A minibinder against a RepB-like DNA primase domain-containing protein from Chloroflexota

The starting design was a three-helix minibinder of 67 residues, modelled against a RepB-like DNA primase domain-containing protein from Chloroflexota. All structures and binding effects described here were computed, and none was measured.

Target sequence: MIPDETLQLLRAIYRGQREGYLTLTAIHPDHKDRAPSRHLHIRDKTAVHQGLQDLLKANAQGWGAYFSIALRREPLGRWKRGGFSDLLTLTALYADLDGDLSTSFERIQRSGLGGMPAPSAMIGSGRGLHLYWLLDATTDFQTANHVLGGLAQQLGGDEVRVTQALRLPGSRNTKPEVNRACKLLWLAENRRYTLGDFAAYVPPSPEPPPLRPRAPPPTLRRSKSPLADQINTVLVEAVTDVLLREYGGFVQKNGWIGSLCPCGHTRDAPGKHFAFNPASACGVCLGRHARLLLKELCDLLRLDPADYGGLYRQS

Starting binder sequence: MSSSDEESLRIVIRMLRKRQKGDGVVFLFPGDDPEFSPEEKKEILRIVAYMNNDSEEFKKKIEEILK

Computed backbone of the complex, before any changes:
Amino acid sequence: MIPDETLQLLRAIYRGQREGYLTLTAIHPDHKDRAPSRHLHIRDKTAVHQGLQDLLKANAQGWGAYFSIALRREPLGRWKRGGFSDLLTLTALYADLDGDLSTSFERIQRSGLGGMPAPSAMIGSGRGLHLYWLLDATTDFQTANHVLGGLAQQLGGDEVRVTQALRLPGSRNTKPEVNRACKLLWLAENRRYTLGDFAAYVPPSPEPPPLRPRAPPPTLRRSKSPLADQINTVLVEAVTDVLLREYGGFVQKNGWIGSLCPCGHTRDAPGKHFAFNPASACGVCLGRHARLLLKELCDLLRLDPADYGGLYRQS
Amino acid sequence: MSSSDEESLRIVIRMLRKRQKGDGVVFLFPGDDPEFSPEEKKEILRIVAYMNNDSEEFKKKIEEILK
């Protein structure tokens, strides 16, 4: 039996959606690197119901029960949740306030709401809070990512992205130190916004640099360096995450992350003038005809490599 | 939990439901949920009132009842 609160939230989020795939993921606290997913067409009510029943059965066996808020455009593989390029539509914004209820509330009171639109739903996540703002469907994932970041900053919550998965209300938080129900606390299903209602969370567009005669596109040469060959994948993932979340990033066919330039020198579309190569940990800014080495890129993105094990991986 | 705490929770839940009905509220946390302690239930209702209410007078009234 699927709890009413689970269905109430999902129906509110996906109201009116005719296309796309709901991704359900089981995450065991002891095996976080092996999190199977199912991708169910949102209009296939029988499949969605069966998928939810199967997920809640796994939850009873100790697996955390999660859903990805944005619908994916295709059914992905069992071991994939989907990235930015897999998204079809987003119909809710959200925030993830880690900590107990009192700690979360103190942070909210201390920060103030500052004109923030009232949430549509509140979930006690077993430890802290999840907040949702129902949203008319949008495909402007770059803007949505900025809004999610701004909401998280204002509320003192964890960083979340448009690709995020969160625990289902009606499941248990199965982390041993928590082991509590994830409960729908409140839902106002008609409180629905447009992305424009959150315009205050979108940074202004950077001014374009003065036009100059264009030099030929740079030819990238791979230099052999022991430090450059020792890629710290944890740091590279953090860089990729920020580019995807805050710079409109997407994975190009060649595996590079195209995004807005972190230097802020252009208003062109993401990927037109900047791309980051995760394999070499190097960015290329075509407007400057220059490589951005990982250290400089971390500085521009306000990442401290020490928080990720250093600039390069130790052998 | 004391009978005074139970009455205070019921009053606040009723006030919140009444205030929120124009938004199509379909769910509000029930005060009798055994998963939460009395203090947790009060805190939940304070959070709900704070996040969904723009009136300082209403929030102050909620705090007074939940004391």

The binder's long loop ran along a target strand, making backbone hydrogen bonds to Leu185 and Leu187. Its second helix lay across a hydrophobic patch that included target Phe105, Ile108 and Met122, while its acidic side chains met Arg172, Arg180, Lys183 and Arg191. Below, every replacement is in the binder and its contact partners are in the target. Each step started from the parent sequence, the best design up to that point.

The first step combined Glu43Gln, Val48Ser, Met51Leu and Glu63Leu. Glu43 had grazed the target, Val48 had rested on Met122 and Trp186, Met51 had touched Ile108, Leu113 and Pro119, and Glu63 had no steady partner. This variant was predicted to bind better and became the parent sequence. Gln43 hydrogen-bonded to Ser102 and packed against Leu101 and Phe105, Ser48 hydrogen-bonded to Trp186, Leu51 reached Leu131, and Leu63 joined in on Phe105. Removing two charges beside a greasy surface plausibly helped, though no replacement was tested alone.

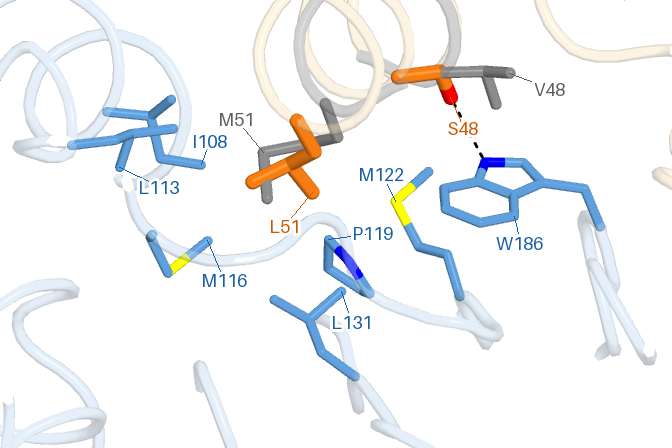
Met51Leu and Val48Ser near target Ile108, Pro119, Met122 and Trp186, with old side chains gray, new ones orange and target residues blue. Here and below, any dashes link polar atoms that lie close in one sampled model; the discussion ignores those that don't recur across predictions.

Next came Gly22Ala, Phe29Met, Glu35Leu and Leu51Pro. Gly22 had brushed Asn190, Phe29 had paired with Leu185, Glu35 had formed salt bridges to Arg172 and Arg180, and Leu51 had sat on Ile108, Pro119 and Leu131. The computed effect on binding was strongly unfavorable, and the set was dropped. No reliable pose emerged. Leucine cannot form salt bridges and proline lacks the amide hydrogen a helix needs, so either could have contributed.

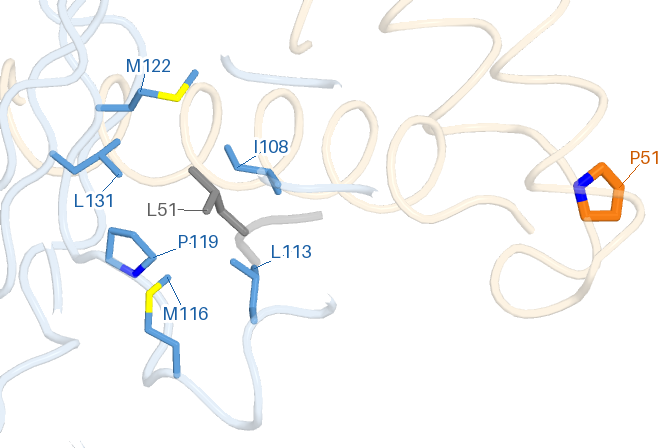
Leu51Pro, superimposed on the parent's pose, near target Ile108, Pro119 and Leu131.

Leu28Tyr, Ile47Arg and Leu63Arg followed. Leu28 had lain against Leu184, Ile47 had nestled among Leu101, Phe105, Ile108, Met122 and Leu129, and Leu63 had touched Phe105. Together they hurt predicted binding badly and were discarded. The pose shifted: Tyr28 added target Gln8, but Arg47 kept only Phe105 while bonding to Gln109, and Arg63 lost contact. The hydrophobic pocket probably could not accommodate a charge at 47.

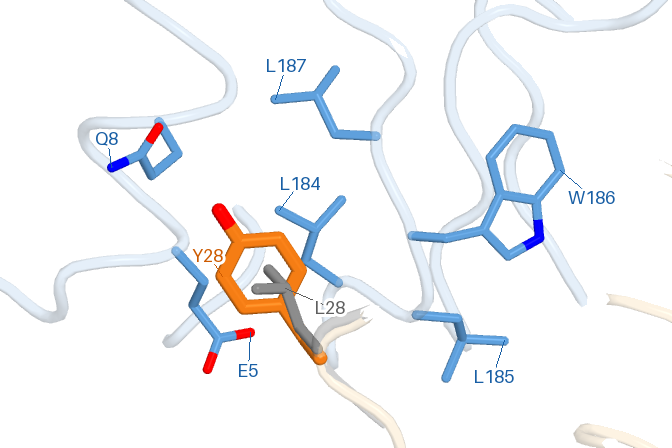
Leu28Tyr beside target Gln8, Leu184 and Leu185.

Another step made Val26Thr, Glu35Leu, Tyr50Arg and Leu51Pro. Val26 had bonded through its backbone to Leu187, Glu35 had held the two arginines, Tyr50 had covered Phe105, Ile108 and Gln109, and Leu51 had packed nearby. The modelled interface was far worse, so the parent sequence stood. Again there was no trustworthy pose. The recurrence of Glu35Leu and Leu51Pro cast suspicion on that pair without separating them.

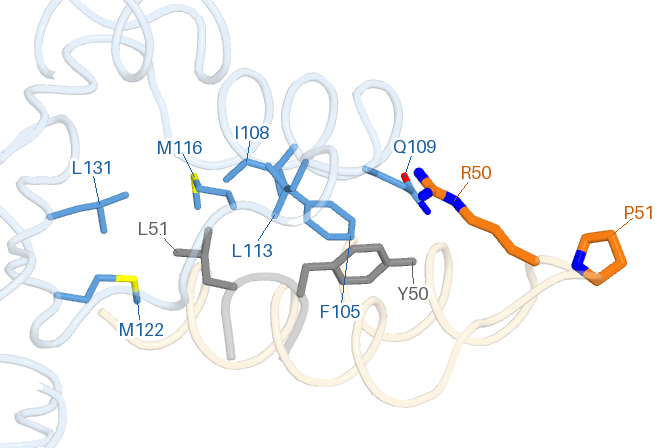
Leu51Pro and Tyr50Arg, overlaid on the parent's pose, near target Phe105, Ile108, Gln109 and Leu131.

Leu28Ala, Phe36Tyr and Ile47Phe altered residues that had packed, respectively, on Leu184, on Lys183 and Leu185, and in the pocket by Met122. The prediction was unfavorable, and they were not kept. Ala28 retained its backbone bond but lost Leu184, and Tyr36 only skimmed the surface. Phe47 reached additional residues, Leu97 and Ser104, yet binder Glu40 and Ile44 came off Leu101. The larger ring may have displaced its neighbors.

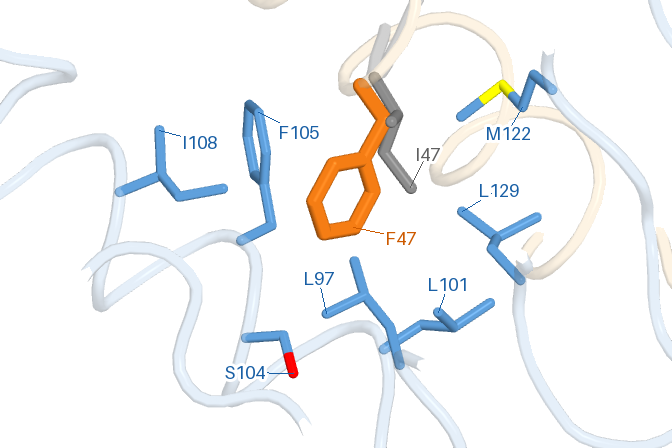
Ile47Phe among target Leu97, Leu101, Phe105, Ile108, Met122 and Leu129.

Ser4Glu and Pro30Phe changed two residues with no steady target contact. The pair helped predicted binding and entered the parent sequence. Neither new side chain engaged the target, although binder Val25 and Leu51 now packed on Trp186, and Asp23 lost a backbone bond to Asn190. The contacts offer no direct explanation; an effect on the binder's own conformation is possible.

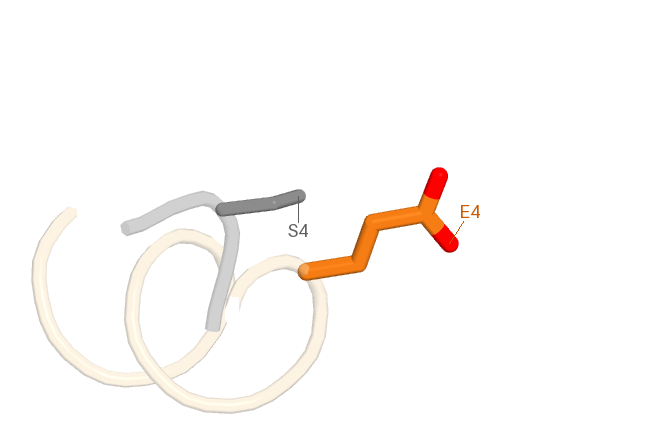
Ser4Glu, with no target residue near enough to draw.

The next step was Val25Gln, Ile47Leu and Ser48Trp. Val25 and Ser48 had both lain against Trp186, and Ile47 had contacted Phe105, Ile108, Met122 and Leu129. This variant was expected to bind far worse and was set aside. Gln25 gained a hydrogen bond to Trp186 and Trp48 lost one, while Leu47 touched only Phe105. Binder Leu51 and Asn52 also left Trp186, suggesting that the bulky ring at 48 propped the helix away, though leucine's different branching may have mattered too.

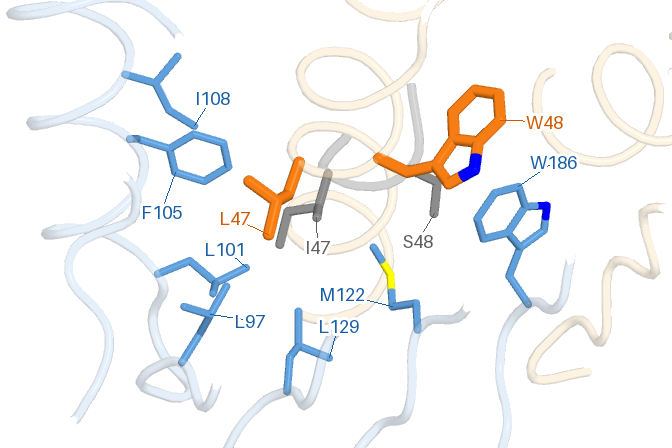
Ile47Leu and Ser48Trp near target Phe105, Met122, Leu129 and Trp186.

Phe27Ile was then combined with Ser48Val and Leu51Met, two returns to the starting residues. All three parent side chains had packed on Trp186. The computed result was strongly unfavorable, leaving the parent sequence unchanged. Ile27 still touched Trp186, but Val48 could not hydrogen-bond to it, and Met51 lay toward Ile108 and Leu113 instead. Binder Phe29 also lost its backbone bond to Leu185, so both loop and helix may have been seated less well.

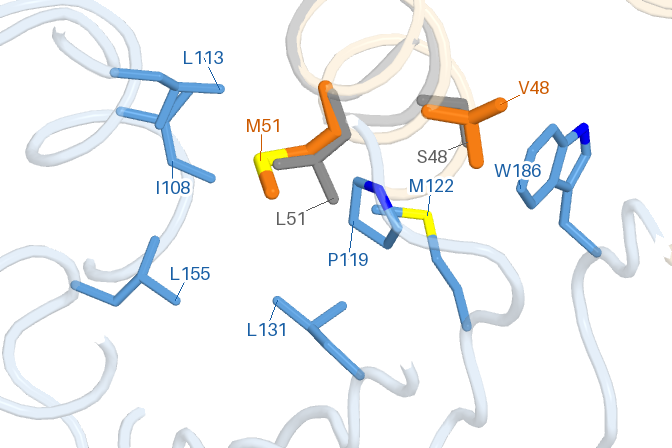
Leu51Met and Ser48Val near target Ile108, Leu113, Met122 and Trp186.

Of the residues replaced in Gln20Leu, Phe36Leu and Lys67Arg, only Phe36 had made steady contact, with Lys183 and Leu185. The trio improved predicted binding and was carried forward. Leu36 merely brushed Arg180, the other two stayed clear of the target, and binder Val25 regained Ala188. These contacts do not account for the gain, but an aromatic ring at 36 was evidently dispensable here.

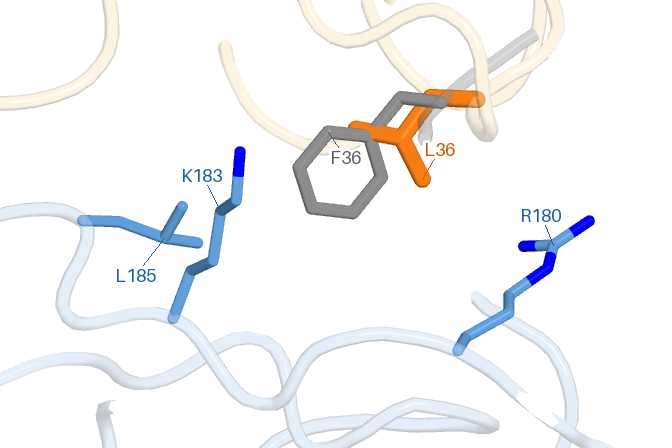
Phe36Leu beside target Arg180, Lys183 and Leu185.

Asp23Gln and Leu28Ser came next. Asp23 had been at the fringe of Arg191, while Leu28 had packed on Leu184 and paired with Leu185. The interface was predicted to be worse, and both were dropped. Gln23 made backbone bonds to Glu189 and Asn190, but Ser28 lost Leu184 and binder Phe29 let go of Leu185. As with alanine, a small residue at 28 may have supported the loop poorly.

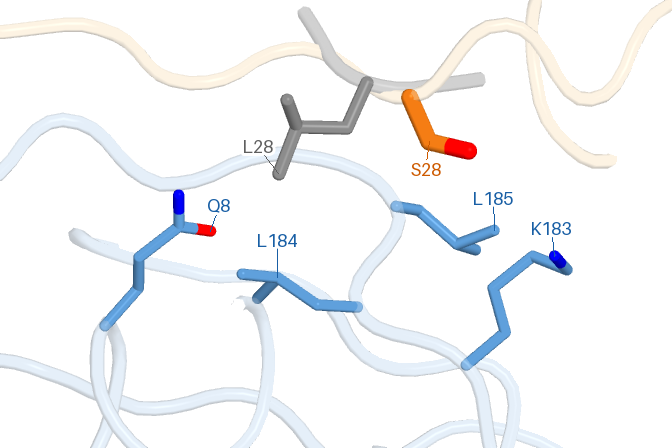
Leu28Ser beside target Lys183, Leu184 and Leu185.

Gly24Asp, Val25Thr, Glu35Asp and Ile44Ala were tried together. Gly24 had grazed Leu187 and Ala188, Val25 had packed on Trp186 and Ala188, Glu35 had held Arg172, and Ile44 had rested on Leu101 and Leu185. The call on computed binding was strongly unfavorable, and none was retained. Asp35 preserved the salt bridge and hydrogen bonds. However, Asp24 sat near the like-charged Glu189, and Thr25 and Ala44 hardly reached the target, making repulsion and lost packing the likelier causes.

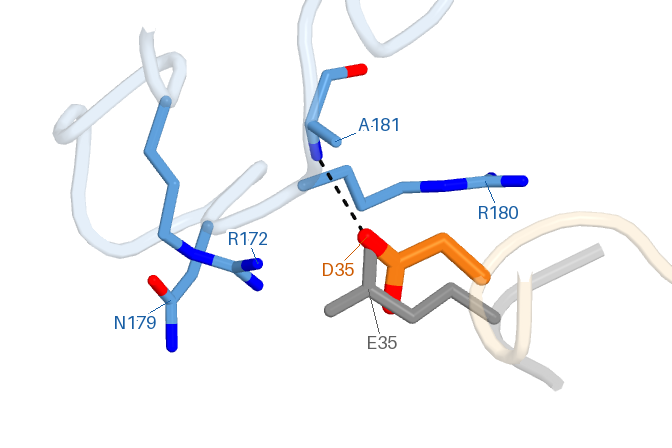
Glu35Asp beside target Arg172, Arg180 and Ala181.

In the step with Val26Tyr, Phe27Met and Asn53Val, the old residues had respectively paired with Leu187, packed on Trp186 and skirted the loop around Pro117. Predicted binding suffered greatly, and the parent sequence stayed. Tyr26 kept its backbone bond and reached target Gln8, but Met27 only glanced off Trp186 and Val53 had no steady partner. Binder Val25 and Leu28 lost packing as well, perhaps because the loop relied on the ring at 27.

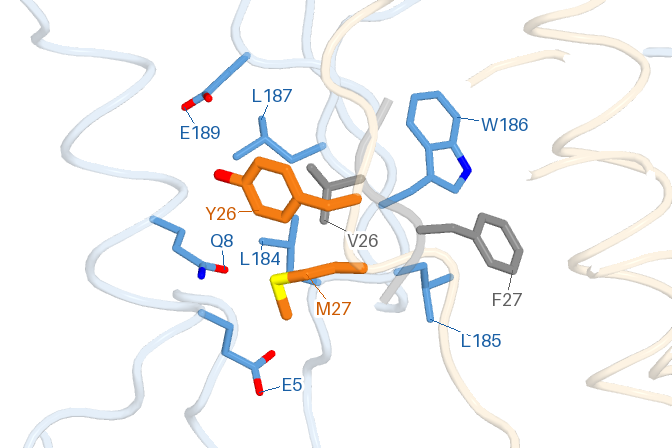
Val26Tyr and Phe27Met near target Gln8, Trp186 and Leu187.

Phe27Ala, Asp33Glu, Glu35Arg and Arg46His involved two residues that had packed on Trp186 and Phe105, and two acids that had bridged to Lys183 and Arg172. The variant was predicted to bind far worse and was discarded. It could not be placed with confidence. An arginine at 35 would face the target's own arginines, and alanine removes the ring at 27; both are plausible liabilities.

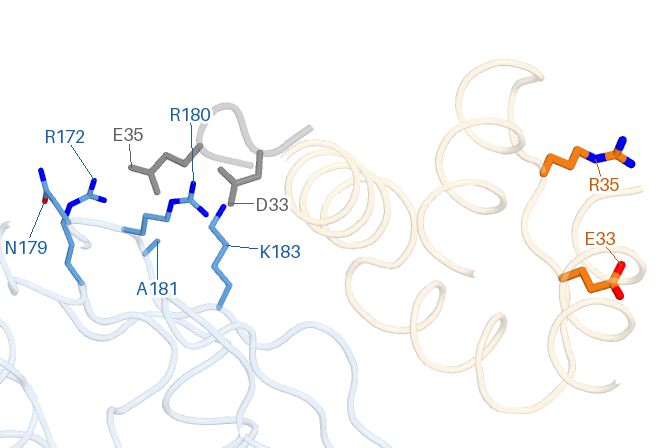
Glu35Arg and Asp33Glu, superimposed on the parent's pose, near target Arg172, Arg180 and Lys183.

Gly24Tyr and Phe29Leu replaced a glycine in light contact with Leu187 and Ala188, and a phenylalanine that both packed on and paired with Leu185. The computed effect was strongly unfavorable, and the pair was not adopted. Tyr24 reached target Gln8 and Glu189, but Leu29 had no lasting contact and binder Val25 lost both its partners. The loop seems to have loosened from the strand.

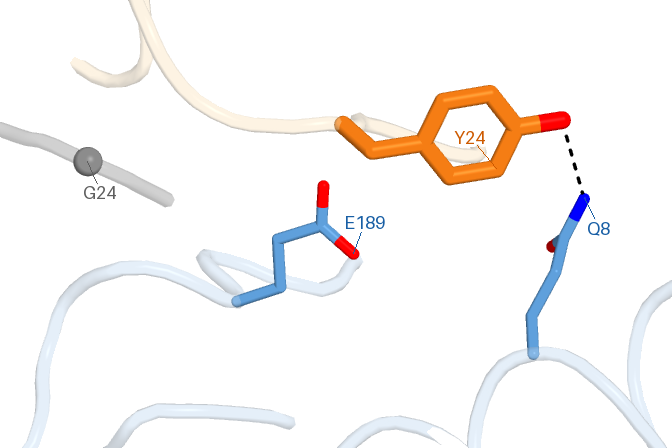
Gly24Tyr near target Gln8 and Glu189, with the parent binder overlaid on the new pose.

The best design therefore carried Ser4Glu, Gln20Leu, Pro30Phe, Phe36Leu, Glu43Gln, Val48Ser, Met51Leu, Glu63Leu and Lys67Arg. It was predicted to bind far better than the start, with a confidently modelled interface.

Final binder sequence: MSSEDEESLRIVIRMLRKRLKGDGVVFLFFGDDPELSPEEKKQILRISAYLNNDSEEFKKKILEILR

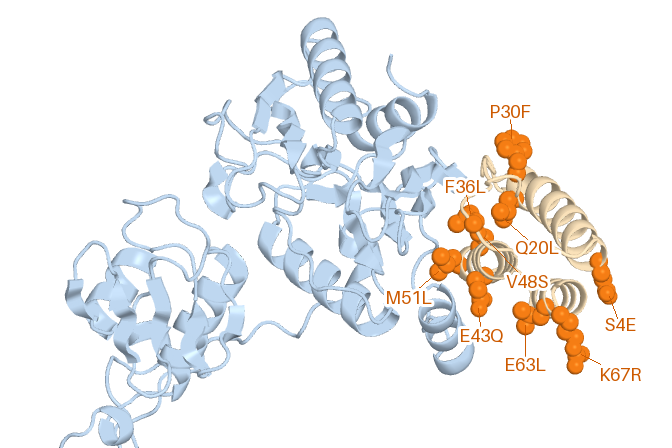
The whole final complex, with the target pale blue, the binder pale orange and side chains that differ from the start as orange spheres.

Since replacements always came in groups, preferences at single positions remain inferences. The predictions favor a binder loop whose backbone at 26, 28 and 29 pairs with target Leu185 and Leu187, supported by Gly24 and the hydrophobic Val25, Phe27, Leu28 and Phe29. They favor acids at 33, 35 and 40, facing target Lys183, Arg172 and Arg180. On the second helix, they favor Ile44, Ile47, Tyr50 and Leu51 over the hydrophobic patch, with Leu63 from the third helix joining on target Phe105. Neutral polar residues at 43, 48 and 52 supply hydrogen bonds to target Ser102, Trp186 and Arg191. The predictions argue against charge or a changed shape at 47, bulk at 48, proline at 51, small side chains at 28, and giving up the acid at 35 or the rings at 27 and 29.